Minibinder Recognition of a DUF99 Family Protein

The target was a DUF99 family protein from Candidatus Bathyarchaeota archaeon; the chain shown may be one domain of it. The binder was a minibinder of 64 residues. Structures and outcomes alike were computed from modelled complexes, not measured, and whether any of these designs really binds is unknown.

Target sequence: MNHLKGHVRFIGISPGDRRIRLERKAFIGVVSRGSSLIEGIIKGEAEWNGDDATERVAGSITSSPYYKQIRCIFLEELYLAGSNKLDMKELYGITRTPVVLVIRDGFPELSEHTPKEDLINVGPLNFFAIGFKGRGAGDAIKASLGDHKIPEALVVARKIATAYNNFMRRGTIK
Starting binder sequence: MREEEAIEEIEKVLKEIIEIMKERFGSKNYEKDYKKLKKFLIKLFLSGSDDGTNNYAFRFPYYR

The two are predicted to dock like this:
Amino acid sequence: MNHLKGHVRFIGISPGDRRIRLERKAFIGVVSRGSSLIEGIIKGEAEWNGDDATERVAGSITSSPYYKQIRCIFLEELYLAGSNKLDMKELYGITRTPVVLVIRDGFPELSEHTPKEDLINVGPLNFFAIGFKGRGAGDAIKASLGDHKIPEALVVARKIATAYNNFMRRGTIK
Amino acid sequence: MREEEAIEEIEKVLKEIIEIMKERFGSKNYEKDYKKLKKFLIKLFLSGSDDGTNNYAFRFPYYR
Repeated sequence: MNHLKGHVRFIGISPGDRRIRLERKAFIGVVSRGSSLIEGIIKGEAEWNGDDATERVAGSITSSPYYKQIRCIFLEELYLAGSNKLDMKELYGITRTPVVLVIRDGFPELSEHTPKEDLINVGPLNFFAIGFKGRGAGDAIKASLGDHKIPEALVVARKIATAYNNFMRRGTIK
Repeated sequence: MREEEAIEEIEKVLKEIIEIMKERFGSKNYEKDYKKLKKFLIKLFLSGSDDGTNNYAFRFPYYR
């Protein structure tokens, strides 16, 4: 049961630095309440060039203690481990949680998934959202940002994922 | 040795996270939060690629 007095919770999912190659590459999810309160961290893994990204992310979310409270999933990357591509529509279908992709210049995913007329502009960035009813996407995005350009949950997720995957790669080089 | 490598990476990312928190919440004593997050990240890093645990959940104590 969702708690109406609490602020909306969001999770940012990132595999970190795309250049780090591992047979099983981690992604990190950071749960925040509103724009400012980091409440949790979860980890999952996907196979390099595999096809399990969507299943792994969905499973990590649905099995977490935050699942019922997460109102939106933020992504900054769809390729979690080489060619292992996350399907936003399938992720929404499995989790029943709206999914938002942060669109930044130079991301290859822009041309595949996001006709410009379907983009939601908030501040200096555009967002592509799936699973919201009516006009709720803009409000949810604004709540996740506060006065920042990118959801803080995503920034922290990226930093932890990069650090973790760097650590794992150092272990395999030996 | 393995734990030392993990701590090295963790210390770097913790410094960045604490700077983010200071900017958002002002100058507060974050020592308890730092120690808890560090302990959690050490556990997270040292669990490795073991696929039995996709569900490391952690709640910052001063939020709750």

The site on the target combined a helix with neighbouring strands and loops. The helix offered an apolar stripe, V156, I160, A163 and F167, flanked by the charged residues E152, K159 and R170. The strands offered I38 to K43, with exposed backbone as well as side chains, and the loops added G34, S35 and the stretch from S64 to Y66. In the starting model, the binder's first helix lay along the target helix, while its second helix and C-terminal segment met the strands. Each mutant below was compared with the parent sequence, the best design so far, and replaced it only if its predicted binding was stronger.

1. Carrying N to Q at position 54 and P to S at position 61, the binder was probably no different from the parent sequence. Binder N54 had only grazed the target's K43 and S60, and Q54 only grazed the target's I41. Neither residue at position 61 held a steady contact, though binder Y62 now touched the target's S36. With so little contact at either position, a small effect is unsurprising.

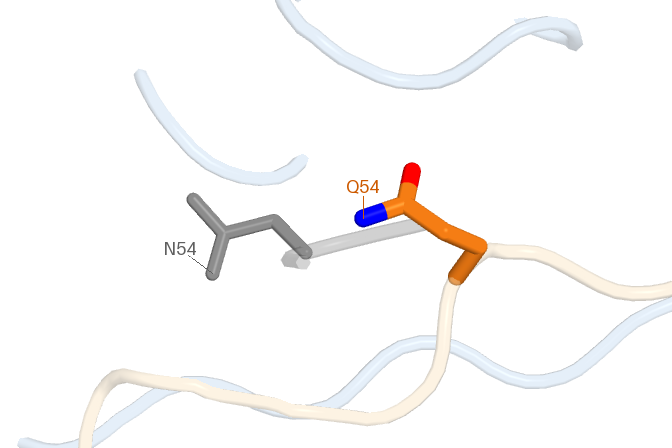
The N to Q mutation at binder position 54, old side chain gray and new one orange, with the old binder laid onto the new pose and no target residue close enough to be drawn. These views use one predicted model apiece and draw its polar contacts as dashes; a bond that most other predictions lack is treated as absent in the text.

2. The verdict on E to R at position 8 with R to W at position 24 was unchanged predicted binding. Binder E8 had formed a salt bridge with the target's R170; R8, of like charge, formed no steady contact. Binder R24 had hydrogen-bonded to the target's S35, paired with E152 and touched S36 and H148, whereas W24 rested on the target's L37. The new apolar contact may have offset some of the polar losses, but the contacts do not fully account for so even a result.

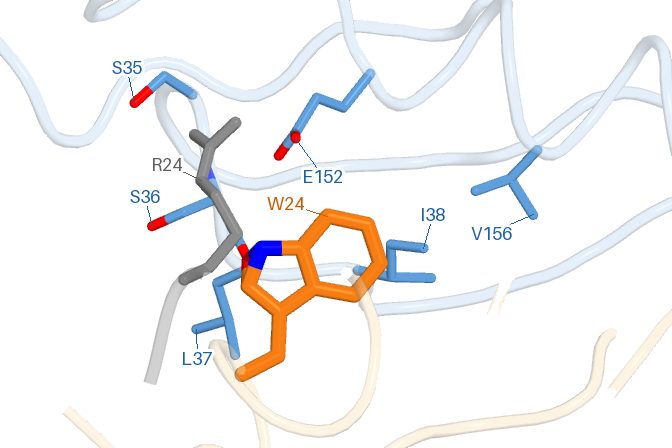
The R to W mutation at binder position 24, with the old binder laid onto the new pose, near target residues S35, S36, L37, I38, E152 and V156.

3. Carrying A to P at position 57 and F to V at position 58, the binder formed an interaction with the target that was predicted to be stronger than that of the parent sequence. Binder A57 and P57 both sat lightly near the target's G40 and Y66. F58 had used its backbone to bond with the target's G40 and Y66; V58 paired its backbone with the target's E39 and set its side chain against G40 and I41. A compact apolar side chain probably suited this strand, though the two mutations were not separated. Both were carried forward in the new parent sequence.

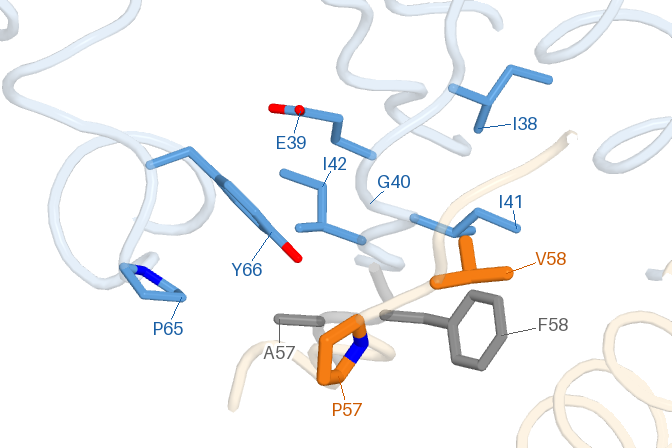
The A to P and F to V mutations at binder positions 57 and 58, near target residues I38, E39, G40, I41, I42, P65 and Y66.

4. Carrying S to E at position 47 and F to N at position 60, the binder was probably much weaker than the parent sequence. Binder F60 had covered the target's I38 and paired with its backbone; N60 kept neither contact. S47 had brushed the target's K43, but E47 found no steady partner despite its opposite charge. Binder E5 and E8 also lost their contacts with the target helix. The likeliest local cause is the exchange of an aromatic residue for a polar one beside I38.

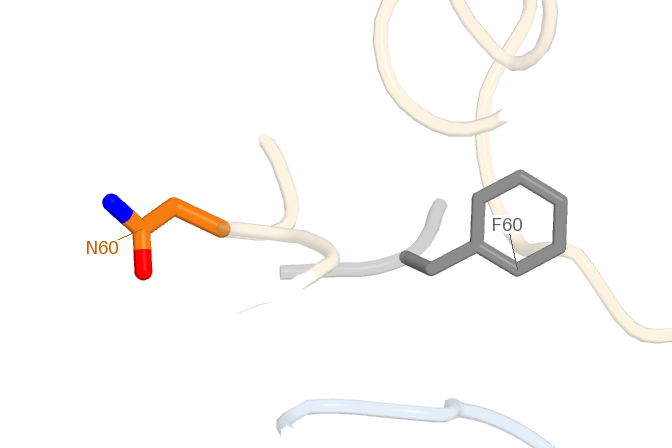
The F to N mutation at binder position 60, with the old binder laid onto the new pose and no target residue close enough to be drawn.

5. The verdict on E to R at position 5 with Y to E at position 56 was much reduced predicted binding. Binder R5 still touched the target's F167 and R170, but now set like charge beside R170. Binder Y56 had paired its backbone with that of the target's I41, and E56 lost this link. The salt bridge from binder E8 to the target's R170 disappeared too. Either mutation could have contributed.

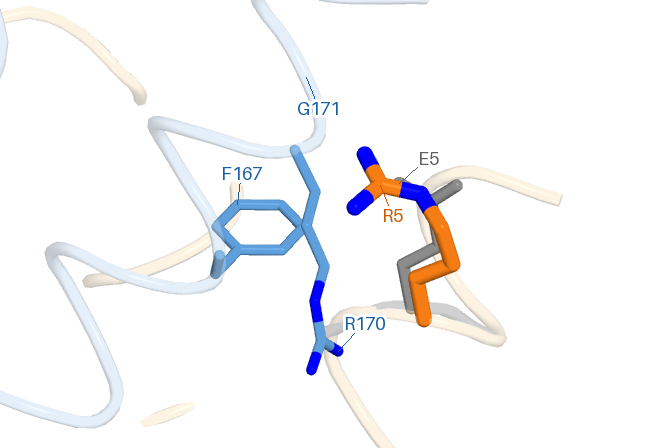
The E to R mutation at binder position 5, near target residues F167, R170 and G171.

6. Carrying Y to F at position 56 and F to V at position 60, the mutant formed an interaction with the target that was predicted to be weaker than that of the parent sequence. Binder F56 kept the backbone pairing with the target's I41. V60 likewise kept its backbone pairing with I38, but its side chain no longer covered that residue. Binder Y62 gained contacts with the target's S32, S35 and S36, evidently without full compensation. The smaller side chain at position 60 may explain part of the loss.

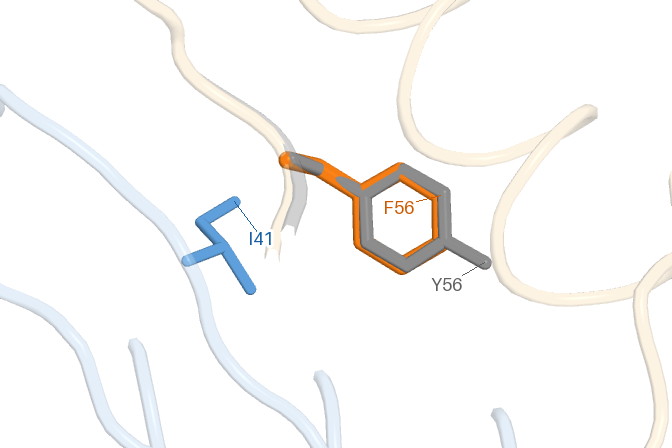
The Y to F mutation at binder position 56, near target residue I41.

7. Carrying V to Y at position 13 and D to P at position 51, the binder was probably much weaker than the parent sequence. Binder V13 had nestled against the target's K159, I160 and A163; Y13 met T162 and A163 instead. D51 had lain close to the target's R56, and P51 made no steady contact. Tyrosine was perhaps too large for the space valine had filled, but the proline cannot be excluded as a cause.

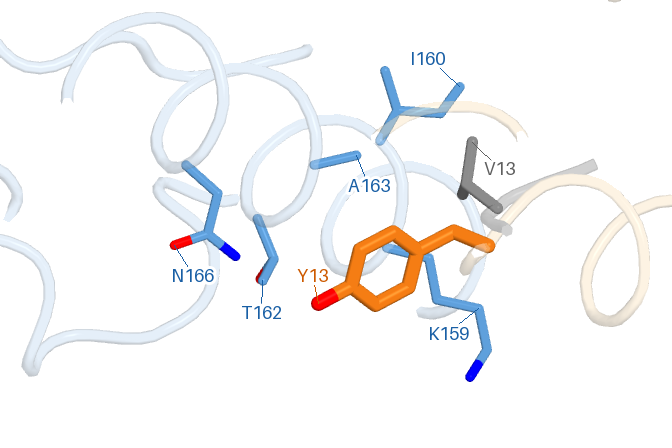
The V to Y mutation at binder position 13, near target residues K159, I160, T162, A163 and N166.

8. The verdict on N to Q at position 54 with N to H at position 55 was improved predicted binding. Binder Q54 kept the backbone pairing with the target's K43 and added a side-chain hydrogen bond to it. N55 had touched P65 and hydrogen-bonded to Y66 on the target; H55 lay against I42 and P65. Elsewhere, binder I20 and M21 gained contact with the target's L37. The longer amide at position 54 may have helped, although the same mutation had made no difference in the first trial, in another background and with another partner. Both mutations passed into the new parent sequence.

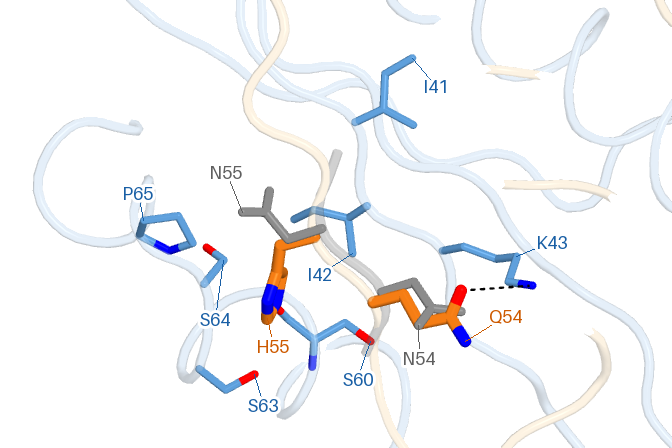
The N to Q and N to H mutations at binder positions 54 and 55, near target residues I41, I42, K43, S60, S63, S64 and P65.

9. Carrying S to R at position 49 and Y to L at position 62, the mutant formed an interaction with the target that was predicted to be much weaker than that of the parent sequence. Binder S49 had hydrogen-bonded to the target's E45; R49 lay only loosely between E45 and the like-charged K43. L62 gained contacts with the target's S36, I38 and E152, where Y62 had held none. Binder I20 and M21 lost the target's L37. The contacts do not settle which change mattered most.

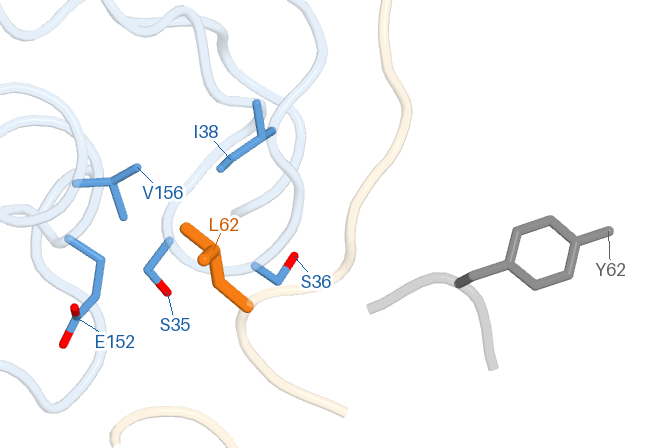
The Y to L mutation at binder position 62, with the old binder laid onto the new pose, near target residues S35, S36, I38, E152 and V156.

10. Carrying R to Y at position 2 and E to D at position 16, the binder was probably much weaker than the parent sequence. Yet binder Y2 still touched the target's F167, and D16 still formed a salt bridge with K159. Binder I20 and M21 lost their contacts with the target's L37, while R24 moved its hydrogen bond from the backbone of R33 to that of S35. These shifts do not clearly explain so large a drop.

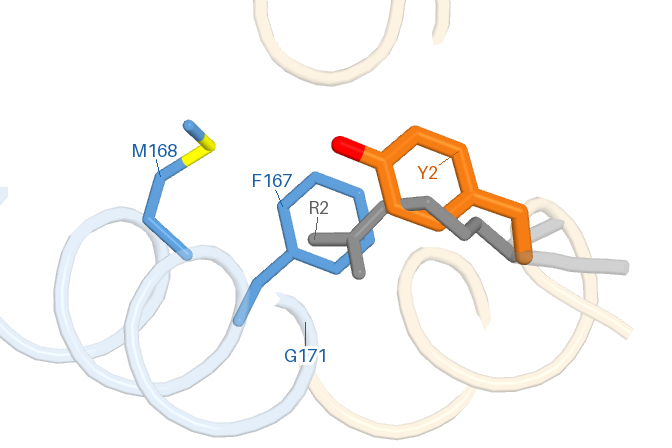
The R to Y mutation at binder position 2, near target residues F167, M168 and G171.

11. The verdict on R to Y at position 2 with L to M at position 44 was reduced predicted binding. Binder Y2 again kept the target's F167. L44 had touched only the target's K43, whereas M44 also reached I28, I160 and Y164. Binder I20 and M21 again lost L37. More contact at position 44 did not bring a better prediction, and the contacts leave the reason open.

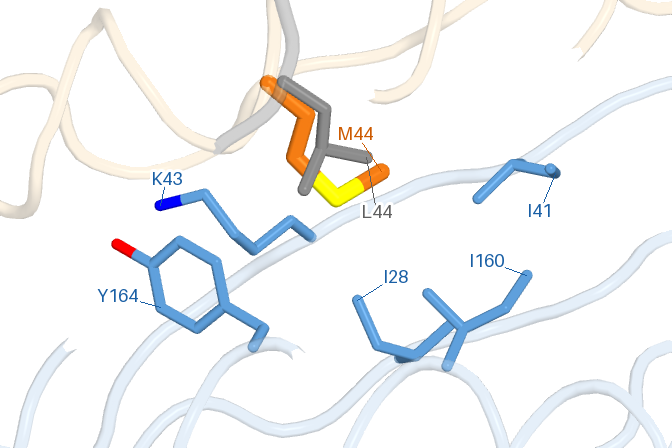
The L to M mutation at binder position 44, near target residues I28, I41, K43, I160 and Y164.

12. Carrying V to L at position 13 and I to E at position 20, the mutant formed an interaction with the target that was predicted to be weaker than that of the parent sequence. Binder L13 touched the same three target residues as V13: K159, I160 and A163. I20 had rested on the target's L37 and E152; E20 turned to a salt bridge with K159. Binder I17 lost V156 and I160. Giving up an apolar contact for a charged one may have been a poor exchange here.

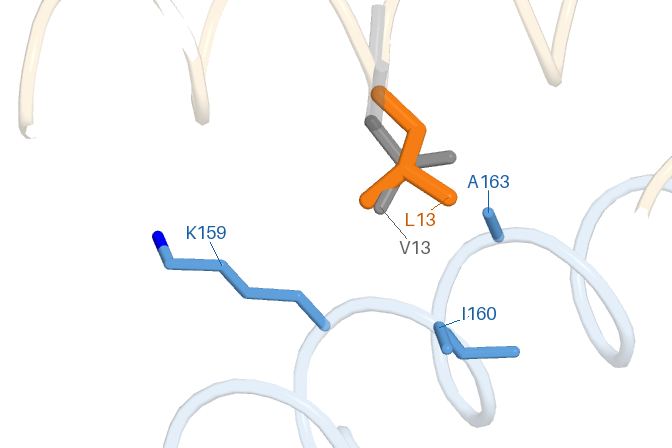
The V to L mutation at binder position 13, near target residues K159, I160 and A163.

13. Carrying E to D at position 9 and E to L at position 16, the binder was probably much weaker than the parent sequence. Binder D9 kept the salt bridge with the target's R170 but lost A163 and F167, consistent with its shorter side chain. L16 still touched the target's K159 but, being uncharged, could not keep the salt bridge. Binder E8 also lost its pairing with R170. The two mutations cannot be ranked against each other.

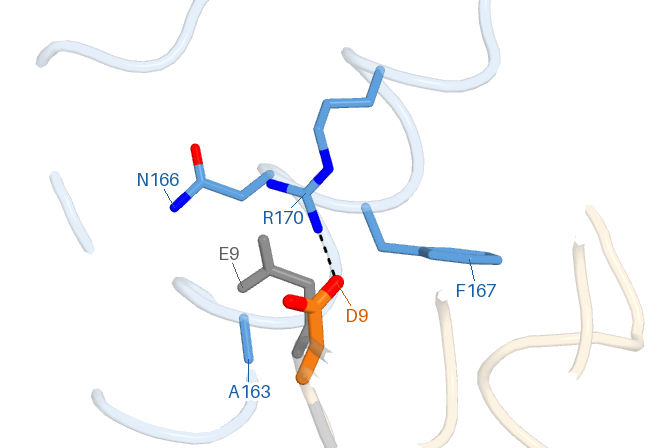
The E to D mutation at binder position 9, near target residues A163, N166, F167 and R170.

14. The verdict on V to L at position 13 with D to S at position 51 was much reduced predicted binding. Binder L13 again matched the contacts of V13. The backbone of D51 had hydrogen-bonded to the target's R56; S51 merely came near it, without the opposite charge. Contacts from binder E5, E9 and I17 to the target helix thinned as well. Losing the acidic residue beside R56 may have contributed.

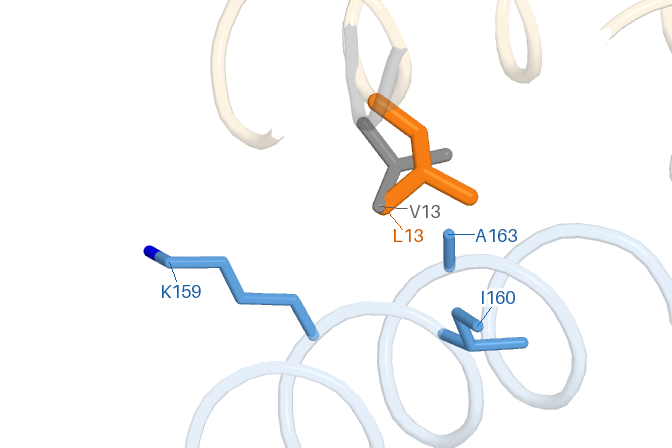
The V to L mutation at binder position 13 in the mutant that also carried D to S at position 51, near target residues K159, I160 and A163.

15. Carrying E to W at positions 5 and 9, the mutant formed an interaction with the target that was predicted to be weaker than that of the parent sequence. Binder W5 still touched the target's F167 and R170. W9 met A163, N166 and F167, but the salt bridge from E9 to R170 was gone. Binder I20 and M21 also lost the target's L37. Added aromatic surface probably did not repay the lost negative charge.

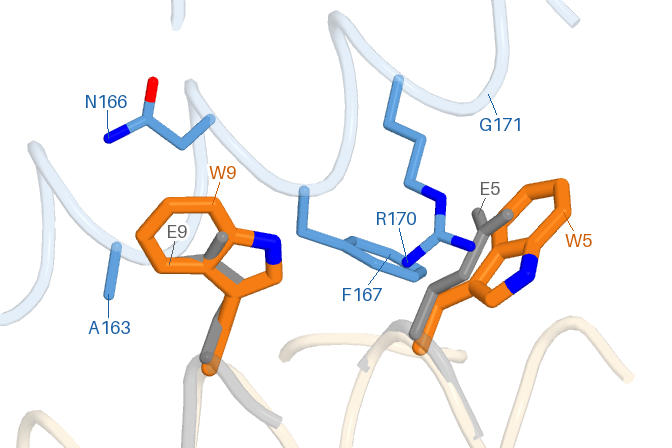
The E to W mutations at binder positions 5 and 9, near target residues A163, N166, F167, R170 and G171.

16. Carrying R to I at position 24 and F to I at position 25, the binder was probably much weaker than the parent sequence. Binder R24 had hydrogen-bonded to the backbone of the target's R33 and G34 and paired with E152, while F25 had covered S35, S36 and L37. Neither isoleucine held a steady contact. The joint loss of a charged and an aromatic anchor is a plausible cause.

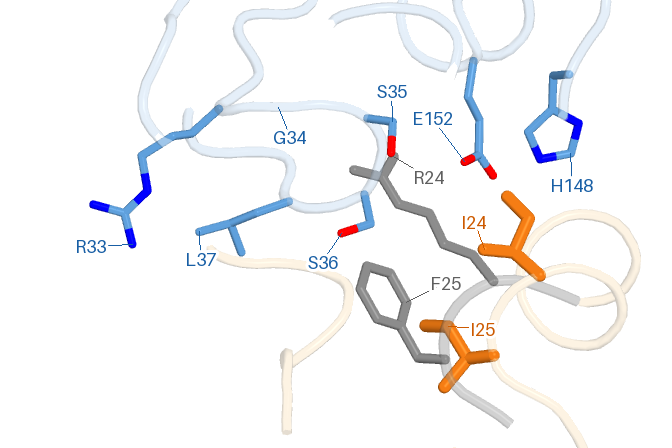
The R to I and F to I mutations at binder positions 24 and 25, near target residues R33, G34, S35, S36, L37, H148 and E152.

17. The verdict on I to V at position 17 with R to Q at position 64 was unchanged predicted binding. Binder V17 kept the target's V156 but lost I160, as might be expected of a slightly smaller apolar side chain. Neither R64 nor Q64 held a steady contact. The modest trimming at position 17 appeared tolerable.

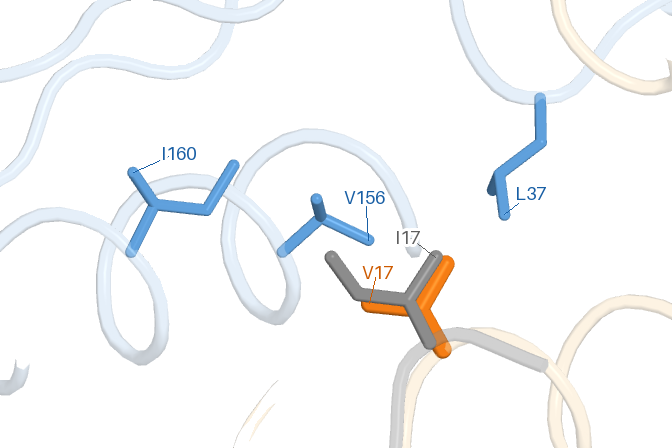
The I to V mutation at binder position 17, near target residues L37, V156 and I160.

18. Carrying S to R at position 49 and T to L at position 53, the mutant formed an interaction with the target that was predicted to be weaker than that of the parent sequence. Binder R49 again lost the hydrogen bond to the target's E45. T53 had hydrogen-bonded to the target's S60; L53 still touched S60, but its side chain cannot hydrogen-bond. Binder I20 and M21 lost L37 as well. Two lost polar links may account for part of the decline.

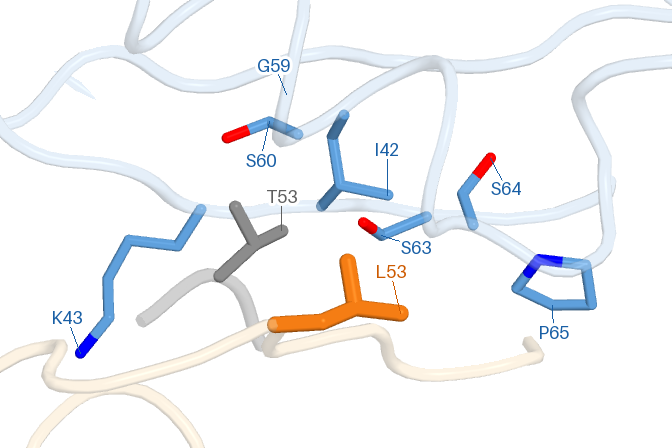
The T to L mutation at binder position 53, near target residues I42, K43, G59, S60, S63, S64 and P65.

19. Carrying A to I at position 6 and V to I at position 13, the binder was probably much weaker than the parent sequence. Binder A6 had touched the target's F167, and V13 had lain against K159, I160 and A163. The mutant's placement was not modelled reliably, so its new contacts cannot be read. Extra bulk on this helix face may have been unwelcome, but that remains a guess.

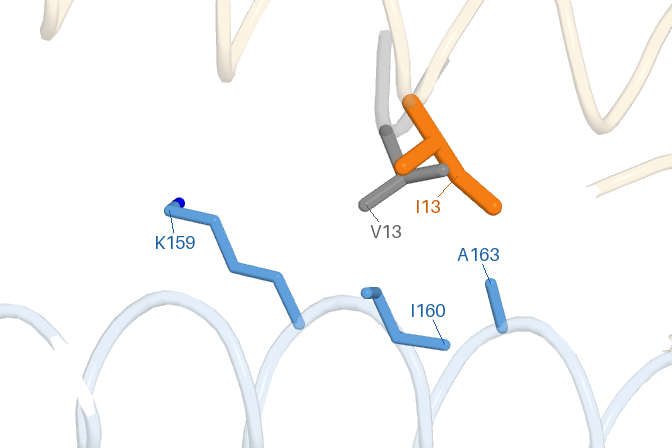
The V to I mutation at binder position 13, near target residues K159, I160 and A163.

The best design was therefore the parent sequence established in the eighth trial, carrying Q54, H55, P57 and V58. It was predicted to bind more strongly than the starting design.

Final binder sequence: MREEEAIEEIEKVLKEIIEIMKERFGSKNYEKDYKKLKKFLIKLFLSGSDDGTQHYPVRFPYYR

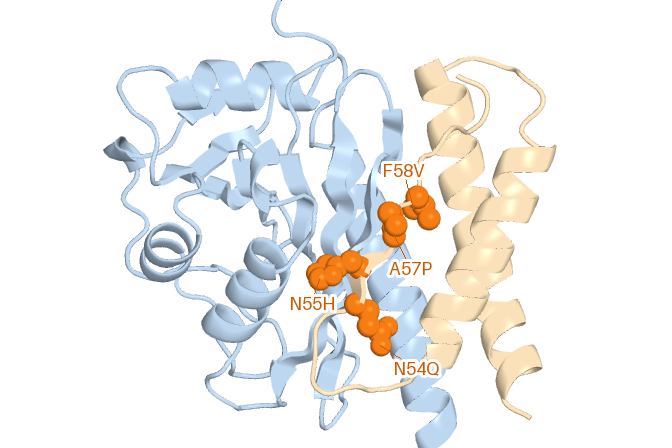
The whole final complex, target pale blue and binder pale orange, with the side chains that differ from the start shown as orange spheres.

What this target wants from a binder, so far as the predictions show, is a well-fitted first helix and a C-terminal segment that pairs with its strands. Along the helix, they favor small apolar residues at positions 6 and 13 and a medium-sized one at 17, facing the target's I160, A163 and F167. Every replacement tried at 13, whether L, I or Y, came with a weaker prediction, though always beside a second mutation. Glutamates at 5, 9 and 16 suit the basic residues K159 and R170; the case for E8 is less certain, since its loss once made no difference. Isoleucine at 20 and phenylalanine at 25 suit the target's L37, and arginine at 24 can pair with E152, although tryptophan there was once tolerated.

Along the strands, the predictions favor Q54 with H55 and P57 with V58, each pair judged only together. They also favor phenylalanine at 60 over I38, and a residue at 56 that preserves the backbone pairing with I41. Small polar residues at 49 and 53 suit E45 and S60, and aspartate at 51 suits R56. It seems wise to avoid basic residues facing R170, polar replacements at 60, arginine at 49 and extra bulk at 13. Because most mutations were tried in pairs, these preferences are best treated as guides to be tested singly.